Client: This site mixes exposed hydrophobic side chains and open backbone groups with lysines, an arginine and a glutamate. How can an antibody cover the greasy parts and still give the polar ones partners?

The target is a CRM domain-containing protein from Scardovia: MTDFAQAPREDPTAGNPALPQDGFPQGDTASSPAPHLEPGRVRKPLTKSQIKSLRTLAQPLKPLVIIGKNNVTDAVANQVDQTLEGRELVKVQVLGESDVSSAEAAAALADRLHAAVISVMGKRAVLYRRSRRNDIDHIRLGV

The starting Fv is: VH: EVQLQESGPSLVKPSQTLSLTCSVTGDSVTNGLWSWIRKFPGNKLEYMGYINFDGSTYYHPSLKSRISITRDTSKNQHYLQLSSVTTEDTATYYCANTLNGYWGEGTLVTVSA VL: DIVLTQSPATLSVTPGDSVSLSCRASQSVSDYLHWYQQKSHESPRLLIKYASELNSGIPSRFSGSGSGTDFTLSINSVETEDFGMYFCQQLQSNPYTFGGGTKLEIK

Predicted starting complex, target first:
Amino acid sequence: MTDFAQAPREDPTAGNPALPQDGFPQGDTASSPAPHLEPGRVRKPLTKSQIKSLRTLAQPLKPLVIIGKNNVTDAVANQVDQTLEGRELVKVQVLGESDVSSAEAAAALADRLHAAVISVMGKRAVLYRRSRRNDIDHIRLGV
Amino acid sequence: EVQLQESGPSLVKPSQTLSLTCSVTGDSVTNGLWSWIRKFPGNKLEYMGYINFDGSTYYHPSLKSRISITRDTSKNQHYLQLSSVTTEDTATYYCANTLNGYWGEGTLVTVSA
Amino acid sequence: DIVLTQSPATLSVTPGDSVSLSCRASQSVSDYLHWYQQKSHESPRLLIKYASELNSGIPSRFSGSGSGTDFTLSINSVETEDFGMYFCQQLQSNPYTFGGGTKLEIK
């Protein structure tokens, strides 16, 4: 008789879920000050409920980052990255002279920055990423 | 609430530089795209240019040799300078964030000898 | 530059009438077209974004339609506060441009 696959371990490993995002640890390491001591954990994708909650939080946001004829530049990506680290949500908007749609810009930013695309509506998109900073009020997802 | 307020002279002599300030409250000038628009006698509107979140600018080609849009992020203000003015520059000047529908009250600037 | 032609230049109506204002672009602006209302001695007020998106706080009697070169602002059951100037603006390409306006006045 052959043994079947080993049971998965609760190891911290950052994996990419179906939505591009930097997940936060689940389970045992959420309160630990030394998460690098645990072997890999799989990041979980955002649930539909979590995405809906994030969309509600994002509705009053103004577009901070305006994408023009040069499309997704390093300046755009750096500003989005900084905003995600400080606020965990950012709304971007695309001007008519850009060669990219809001959906394309959001996908490129999410891939580059390991963020999740929360919504795409018209000329705007919203990105989410949990911040690694400990000095901010993190968004509480669904609990 | 976001509010924009223009300030500067109401009368400028030909050949001088028109300098206007837009003071912004309720939002940061480093967020989004901030612009200057003017309305001539006869209700013609002209989009003069903008400064983007990253400090990059765009200027209307007919004004490109005479216009400067800048900002001071510590004061949360952006500025219009228009050099070598003539009587044809007489207009009501607005600062705006038109993507979000924010406009200042406007200030009439008359260019007259 | 993209020229925006608004028609009619003046539209005289009685409160309660429903009206349509036209904006035609000299070349396609896709849906990058805004509509503004401006009353005497006031700043422009953004009504419609991107051809058809109602701006926050604008009454639902205002609506926009069209894409490409032909755009319409509709006001269902005009109220006395709606009289004034209406402008379209294209944001497809620089320089951004405005139409010449339509005056909506009381008959």

Consultant: Every structure and outcome here is a prediction, and none rests on a binding measurement. H: and L: mark the antibody's heavy and light chains, target residues have no prefix, and numbering is sequential along each chain. Each mutant is built on and compared with the reference, the best design so far.

Client: What does L:L91A do? That CDR-L3 leucine only grazes G96 and E97.

Consultant: Predicted affinity rises, and this becomes the reference. Alanine is just as marginal a contact, but the antibody shifts, so that H:Y50 hydrogen-bonds to E97 and H:N100 rests against K62. Less bulk may let neighbouring loops settle closer.

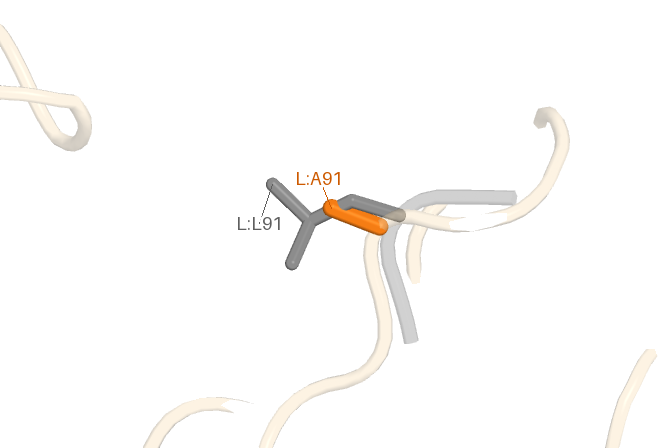
L:L91A, with no target residue near enough to draw; close-ups show the old side chain in gray, the new in orange and target residues in blue. Only one of the repeated predictions is pictured each time, with dashes for its possible hydrogen bonds; a bond that most other predictions lack is treated as absent in the text.

Client: And L:Q92K, where the glutamine hydrogen-bonds to the backbone of G96?

Consultant: It scores far below the reference, and no binding pose is reliably predicted. Lysine probably cannot reproduce the amide's bond, and it brings positive charge to an already basic site.

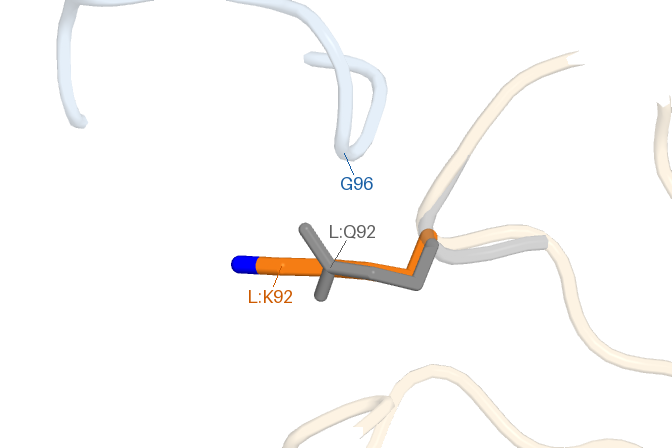
L:Q92K beside target G96.

Client: In CDR-L2, L:E53 forms a salt bridge with R124. What about L:E53H?

Consultant: That is expected to reduce affinity. Histidine finds no lasting partner and the pose moves, though H:L99 now meets Q93. A mostly neutral ring is presumably a poor substitute for a carboxylate facing arginine.

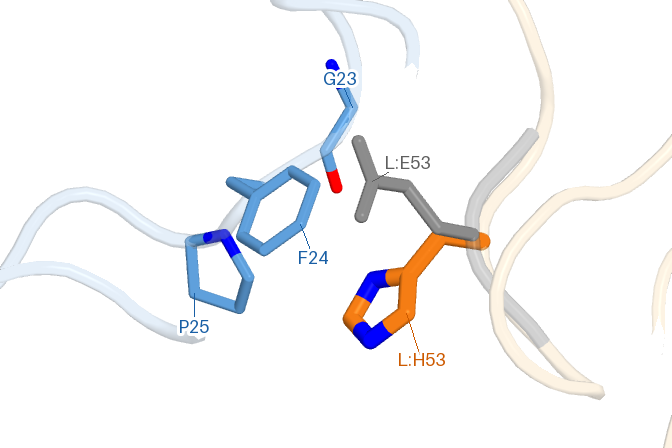
L:E53H, with the old binder overlaid on the new pose, near target G23, F24 and P25.

Client: Suppose H:N31S and H:N100E come together. The first asparagine, in CDR-H1, lies against L64, and the second, in CDR-H3, against K62.

Consultant: The pair scores above the reference, and both swaps are kept. Each new residue retains its predecessor's contact, L:Y96 gains packing against E97, and H:Y102 loses a hydrogen bond to K62. An acid near lysine plausibly helps, but neither swap can be credited alone.

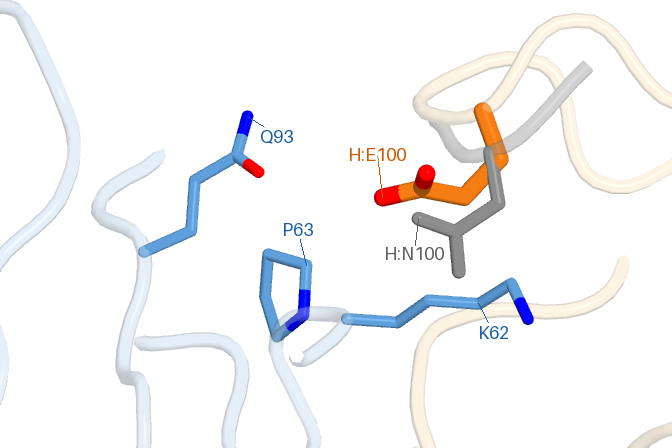
H:N100E among target K62, P63 and Q93.

Client: L:Y32 in CDR-L1 covers L95, G96 and K123. How does L:Y32Q fare?

Consultant: Predicted affinity falls sharply. Glutamine reaches only K123. Although H:N52 gains contact with I66, the salt bridge from L:D31 to K123 goes, as do the hydrogen bonds from L:Q92 to G96 and E97. The ring seems both to cover this patch and to hold its neighbours in place.

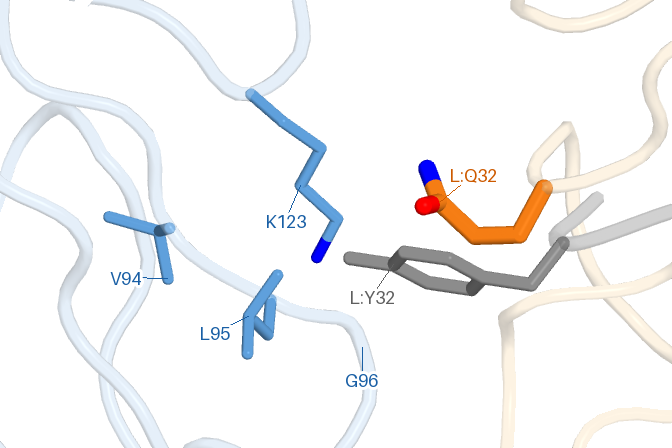
L:Y32Q with target V94, L95, G96 and K123.

Client: What if L:Y32Q is joined by H:L99H, replacing the CDR-H3 leucine that sits on I66 and L95?

Consultant: This mutant scores far below the reference, with no dependable pose. Both swaps put polar groups where L95 had cover. Since L:Y32Q is very costly alone, the histidine's share is unclear.

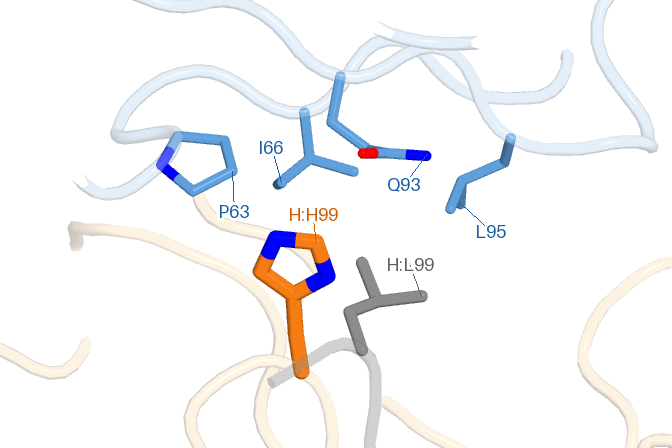
H:L99H with target P63, I66, Q93 and L95.

Client: H:F53 in CDR-H2 nestles against V65, I66, V76 and Q79. What happens with H:F53P?

Consultant: It is expected to reduce affinity greatly. Proline touches L64 and I66 but misses the helix carrying V76 and Q79. H:G32 moves its backbone hydrogen bond from L64 to P63, H:N52 loses its bond to I66, and H:D54 leaves A75, while H:L99 picks up Q93. Proline is probably too small to span strand and helix.

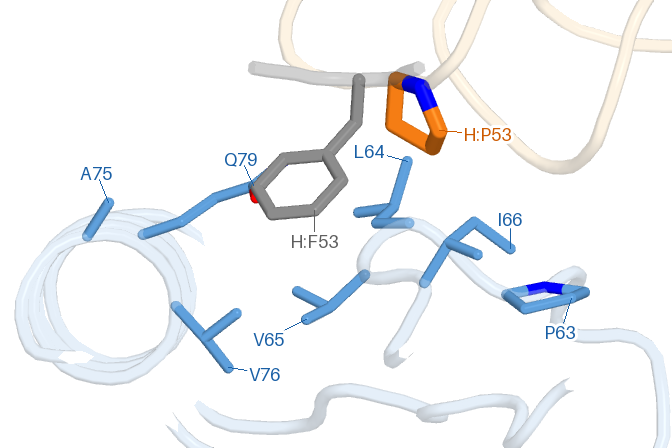
H:F53P with target L64, V65, I66, V76 and Q79.

Client: Consider H:G32D with H:D54I. The glycine pairs backbone to backbone with L64, and the aspartate leans on A75.

Consultant: Predicted affinity falls steeply, and the placement of the antibody becomes uncertain. A side chain at H:G32 might crowd the backbone pairing, but either swap could be responsible.

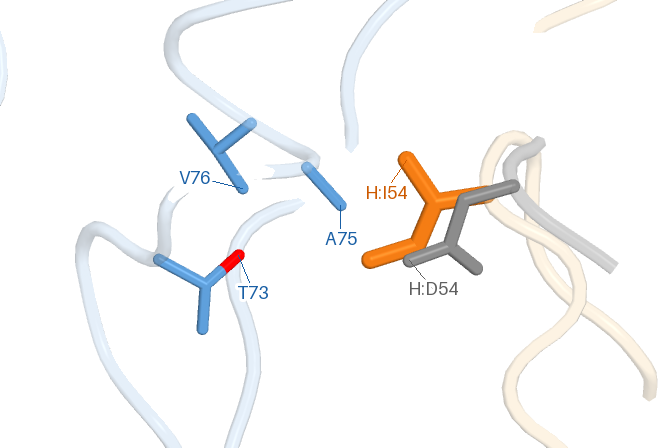
H:D54I near target T73, A75 and V76.

Client: And H:S31P with L:Y96I? The serine touches L64, while the CDR-L3 tyrosine lies against E97 and hydrogen-bonds to it.

Consultant: Together they score far below the reference, leaving no trustworthy pose to inspect. Isoleucine has no hydroxyl for E97, and proline may distort CDR-H1, though their effects cannot be separated.

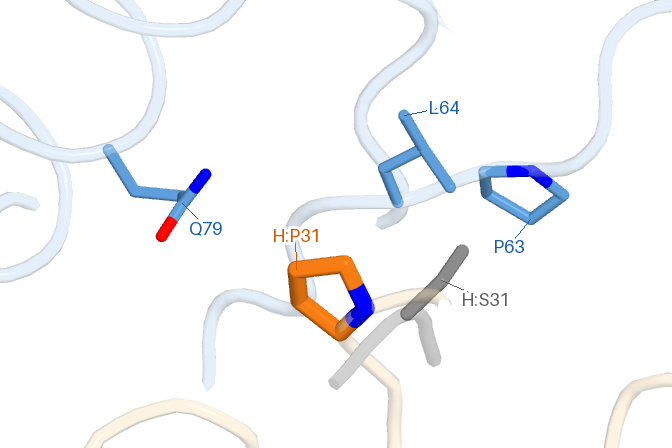
H:S31P with target P63, L64 and Q79.

Client: L:N94 also hydrogen-bonds to E97. What does L:N94L give?

Consultant: It is expected to enhance affinity, so it joins the reference. Leucine trades the bond for packing against E97. With H:Y50 and L:Y96 already serving the carboxylate, covering the glutamate's carbon chain may be worth more than another polar partner.

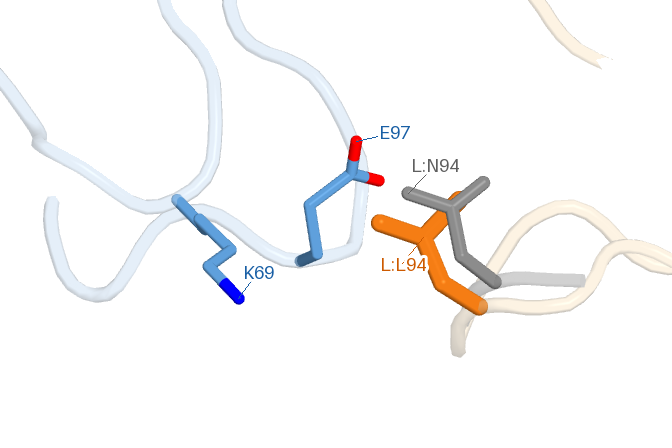
L:N94L beside target K69 and E97.

Client: L:A91 hardly meets G96 and E97. What if L:A91L restores the leucine?

Consultant: Predicted affinity falls, so alanine stays. Leucine again makes little contact, and H:E100 comes away from K62. This fits an indirect effect of bulk on how the loops sit.

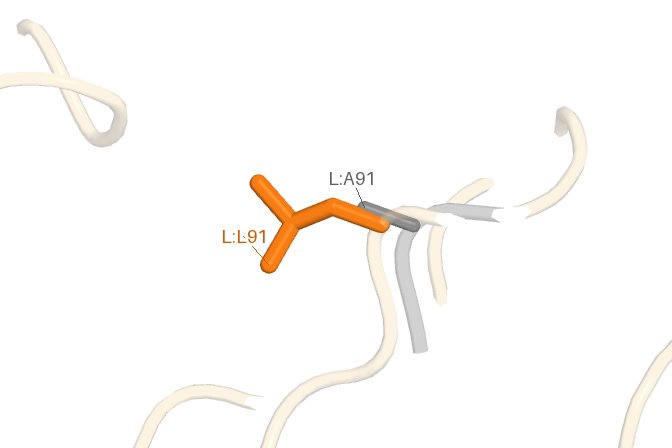
L:A91L, with no target residue close enough to show.

Client: How about H:D54F with L:L94N, changing the residues against A75 and E97?

Consultant: That mutant scores far below the reference and yields no convincing pose. It undoes a favorable swap, and phenylalanine may be too bulky beside the helix, although its own effect is not isolated.

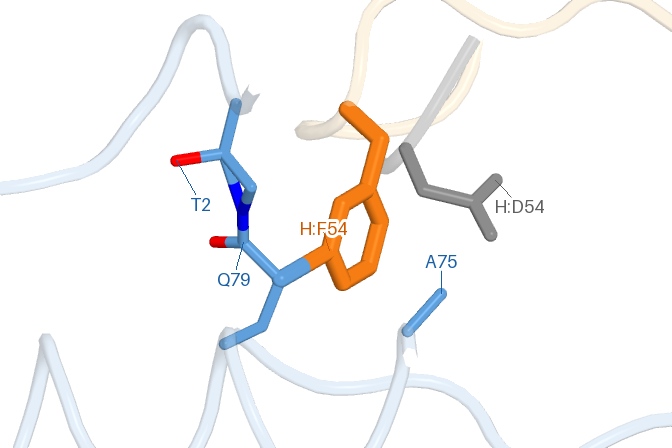
H:D54F with target T2, A75 and Q79.

Client: What does H:L99H do by itself, given the leucine's contacts with I66 and L95?

Consultant: It is expected to reduce affinity. Histidine keeps L95 but not I66, the pose shifts, and H:L33 loses touch with L95. A polar, flat ring apparently fits these aliphatic residues less well.

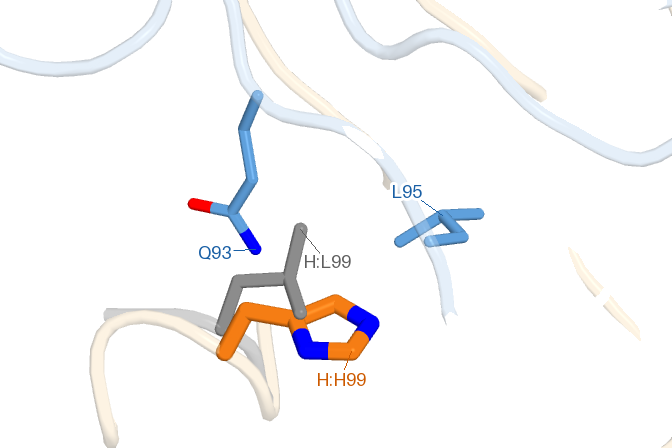
H:L99H, with the old binder overlaid on the new pose, beside target Q93 and L95.

Client: And H:L99F, at that same contact with I66 and L95?

Consultant: Predicted affinity falls here too. Phenylalanine likewise keeps only L95, and H:L33 again loses that residue. Hydrophobicity alone therefore seems insufficient, and leucine's branched shape probably matters.

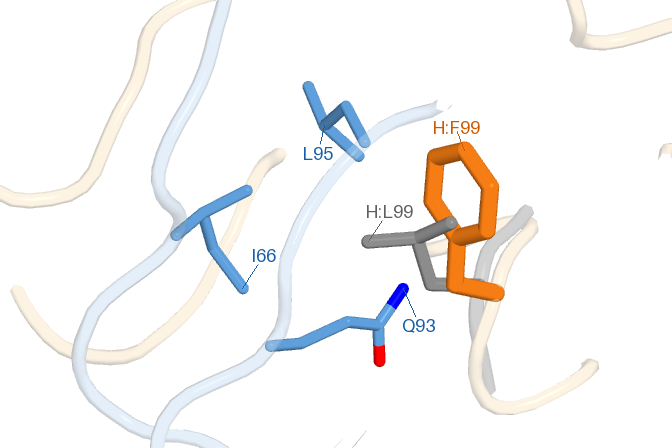
H:L99F with target I66, Q93 and L95.

Client: H:G26 in CDR-H1 just brushes K62. What about H:G26Y?

Consultant: It scores about level with the reference, which stays as it is. Tyrosine makes no persistent contact with the target, suggesting that this position is peripheral.

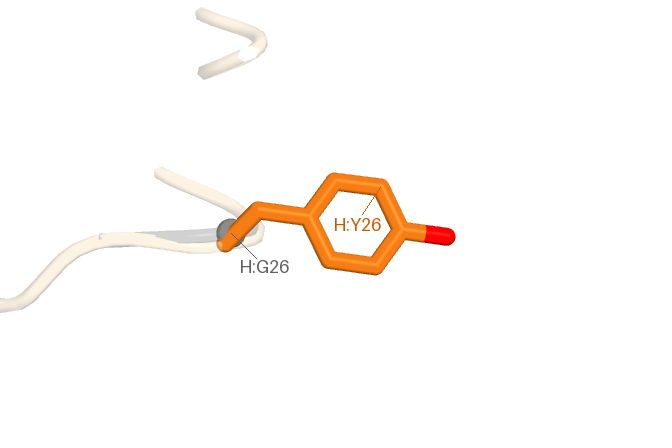
H:G26Y, with the old binder overlaid on the new pose and no target residue near enough to draw.

Client: What of H:F53V, replacing the ring against V65, I66, V76 and Q79?

Consultant: Predicted affinity falls a long way. Like proline, valine reaches only L64 and I66. H:N52 gains packing on I66, but H:G32 loses its bond to L64, H:D54 leaves A75, and H:E100 leaves K62. The shared pattern points to insufficient reach more than to proline's rigidity.

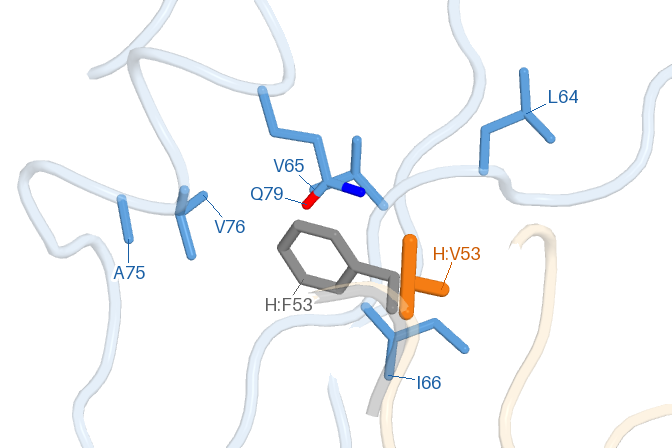
H:F53V with target L64, V65, I66, V76 and Q79.

Client: And H:D54Y with L:D31I? The heavy-chain aspartate contacts A75, and the light-chain one forms a salt bridge with K123.

Consultant: The pair is expected to reduce affinity severely, and no pose can be assigned with confidence. Isoleucine cannot pair with the lysine's charge, and tyrosine may crowd the helix. Either or both could explain the loss.

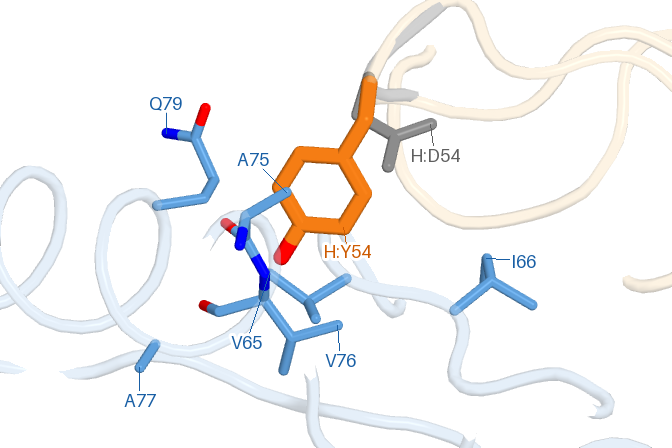
H:D54Y near target V65, I66, A75, V76 and Q79.

Client: Which design is best overall?

Consultant: The one carrying H:N31S, H:N100E, L:L91A and L:N94L. It scores far above the start, and its interface is confidently predicted. In that model H:E100 also forms a salt bridge with R124, and H:Y102 has its hydrogen bond to K62.

Its sequence is: VH: EVQLQESGPSLVKPSQTLSLTCSVTGDSVTSGLWSWIRKFPGNKLEYMGYINFDGSTYYHPSLKSRISITRDTSKNQHYLQLSSVTTEDTATYYCANTLEGYWGEGTLVTVSA VL: DIVLTQSPATLSVTPGDSVSLSCRASQSVSDYLHWYQQKSHESPRLLIKYASELNSGIPSRFSGSGSGTDFTLSINSVETEDFGMYFCQQAQSLPYTFGGGTKLEIK

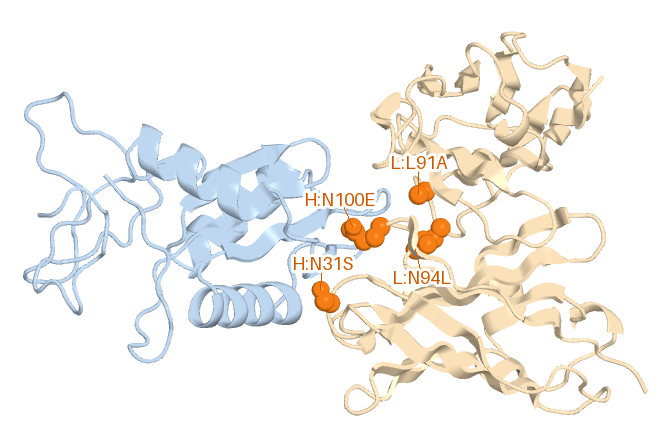
The whole final complex, with the target pale blue, the binder pale orange and side chains that differ from the start as orange spheres.

Client: So what does this target want from a binder?

Consultant: The predictions favor hydrophobic contacts of particular shapes: a large ring at H:F53 spanning strand and helix, a branched leucine at H:L99 on I66 and L95, and an aromatic at L:Y32 over L95, G96 and K123. Around these, H:G32, H:N52 and L:Q92 hydrogen-bond to the target's backbone.

They also favor acids facing the basic residues, at L:D31, L:E53 and H:E100, though only L:E53 is changed in isolation. E97 is best served by hydroxyls from H:Y50 and L:Y96 with nonpolar cover from L:L94, while L:A91 stays small.

They argue against shrinking H:F53, replacing the L:Y32 ring with an amide, putting a ring at H:L99 or placing lysine at L:Q92. Bulky hydrophobic residues at H:D54 also look risky, although that evidence comes only from paired swaps.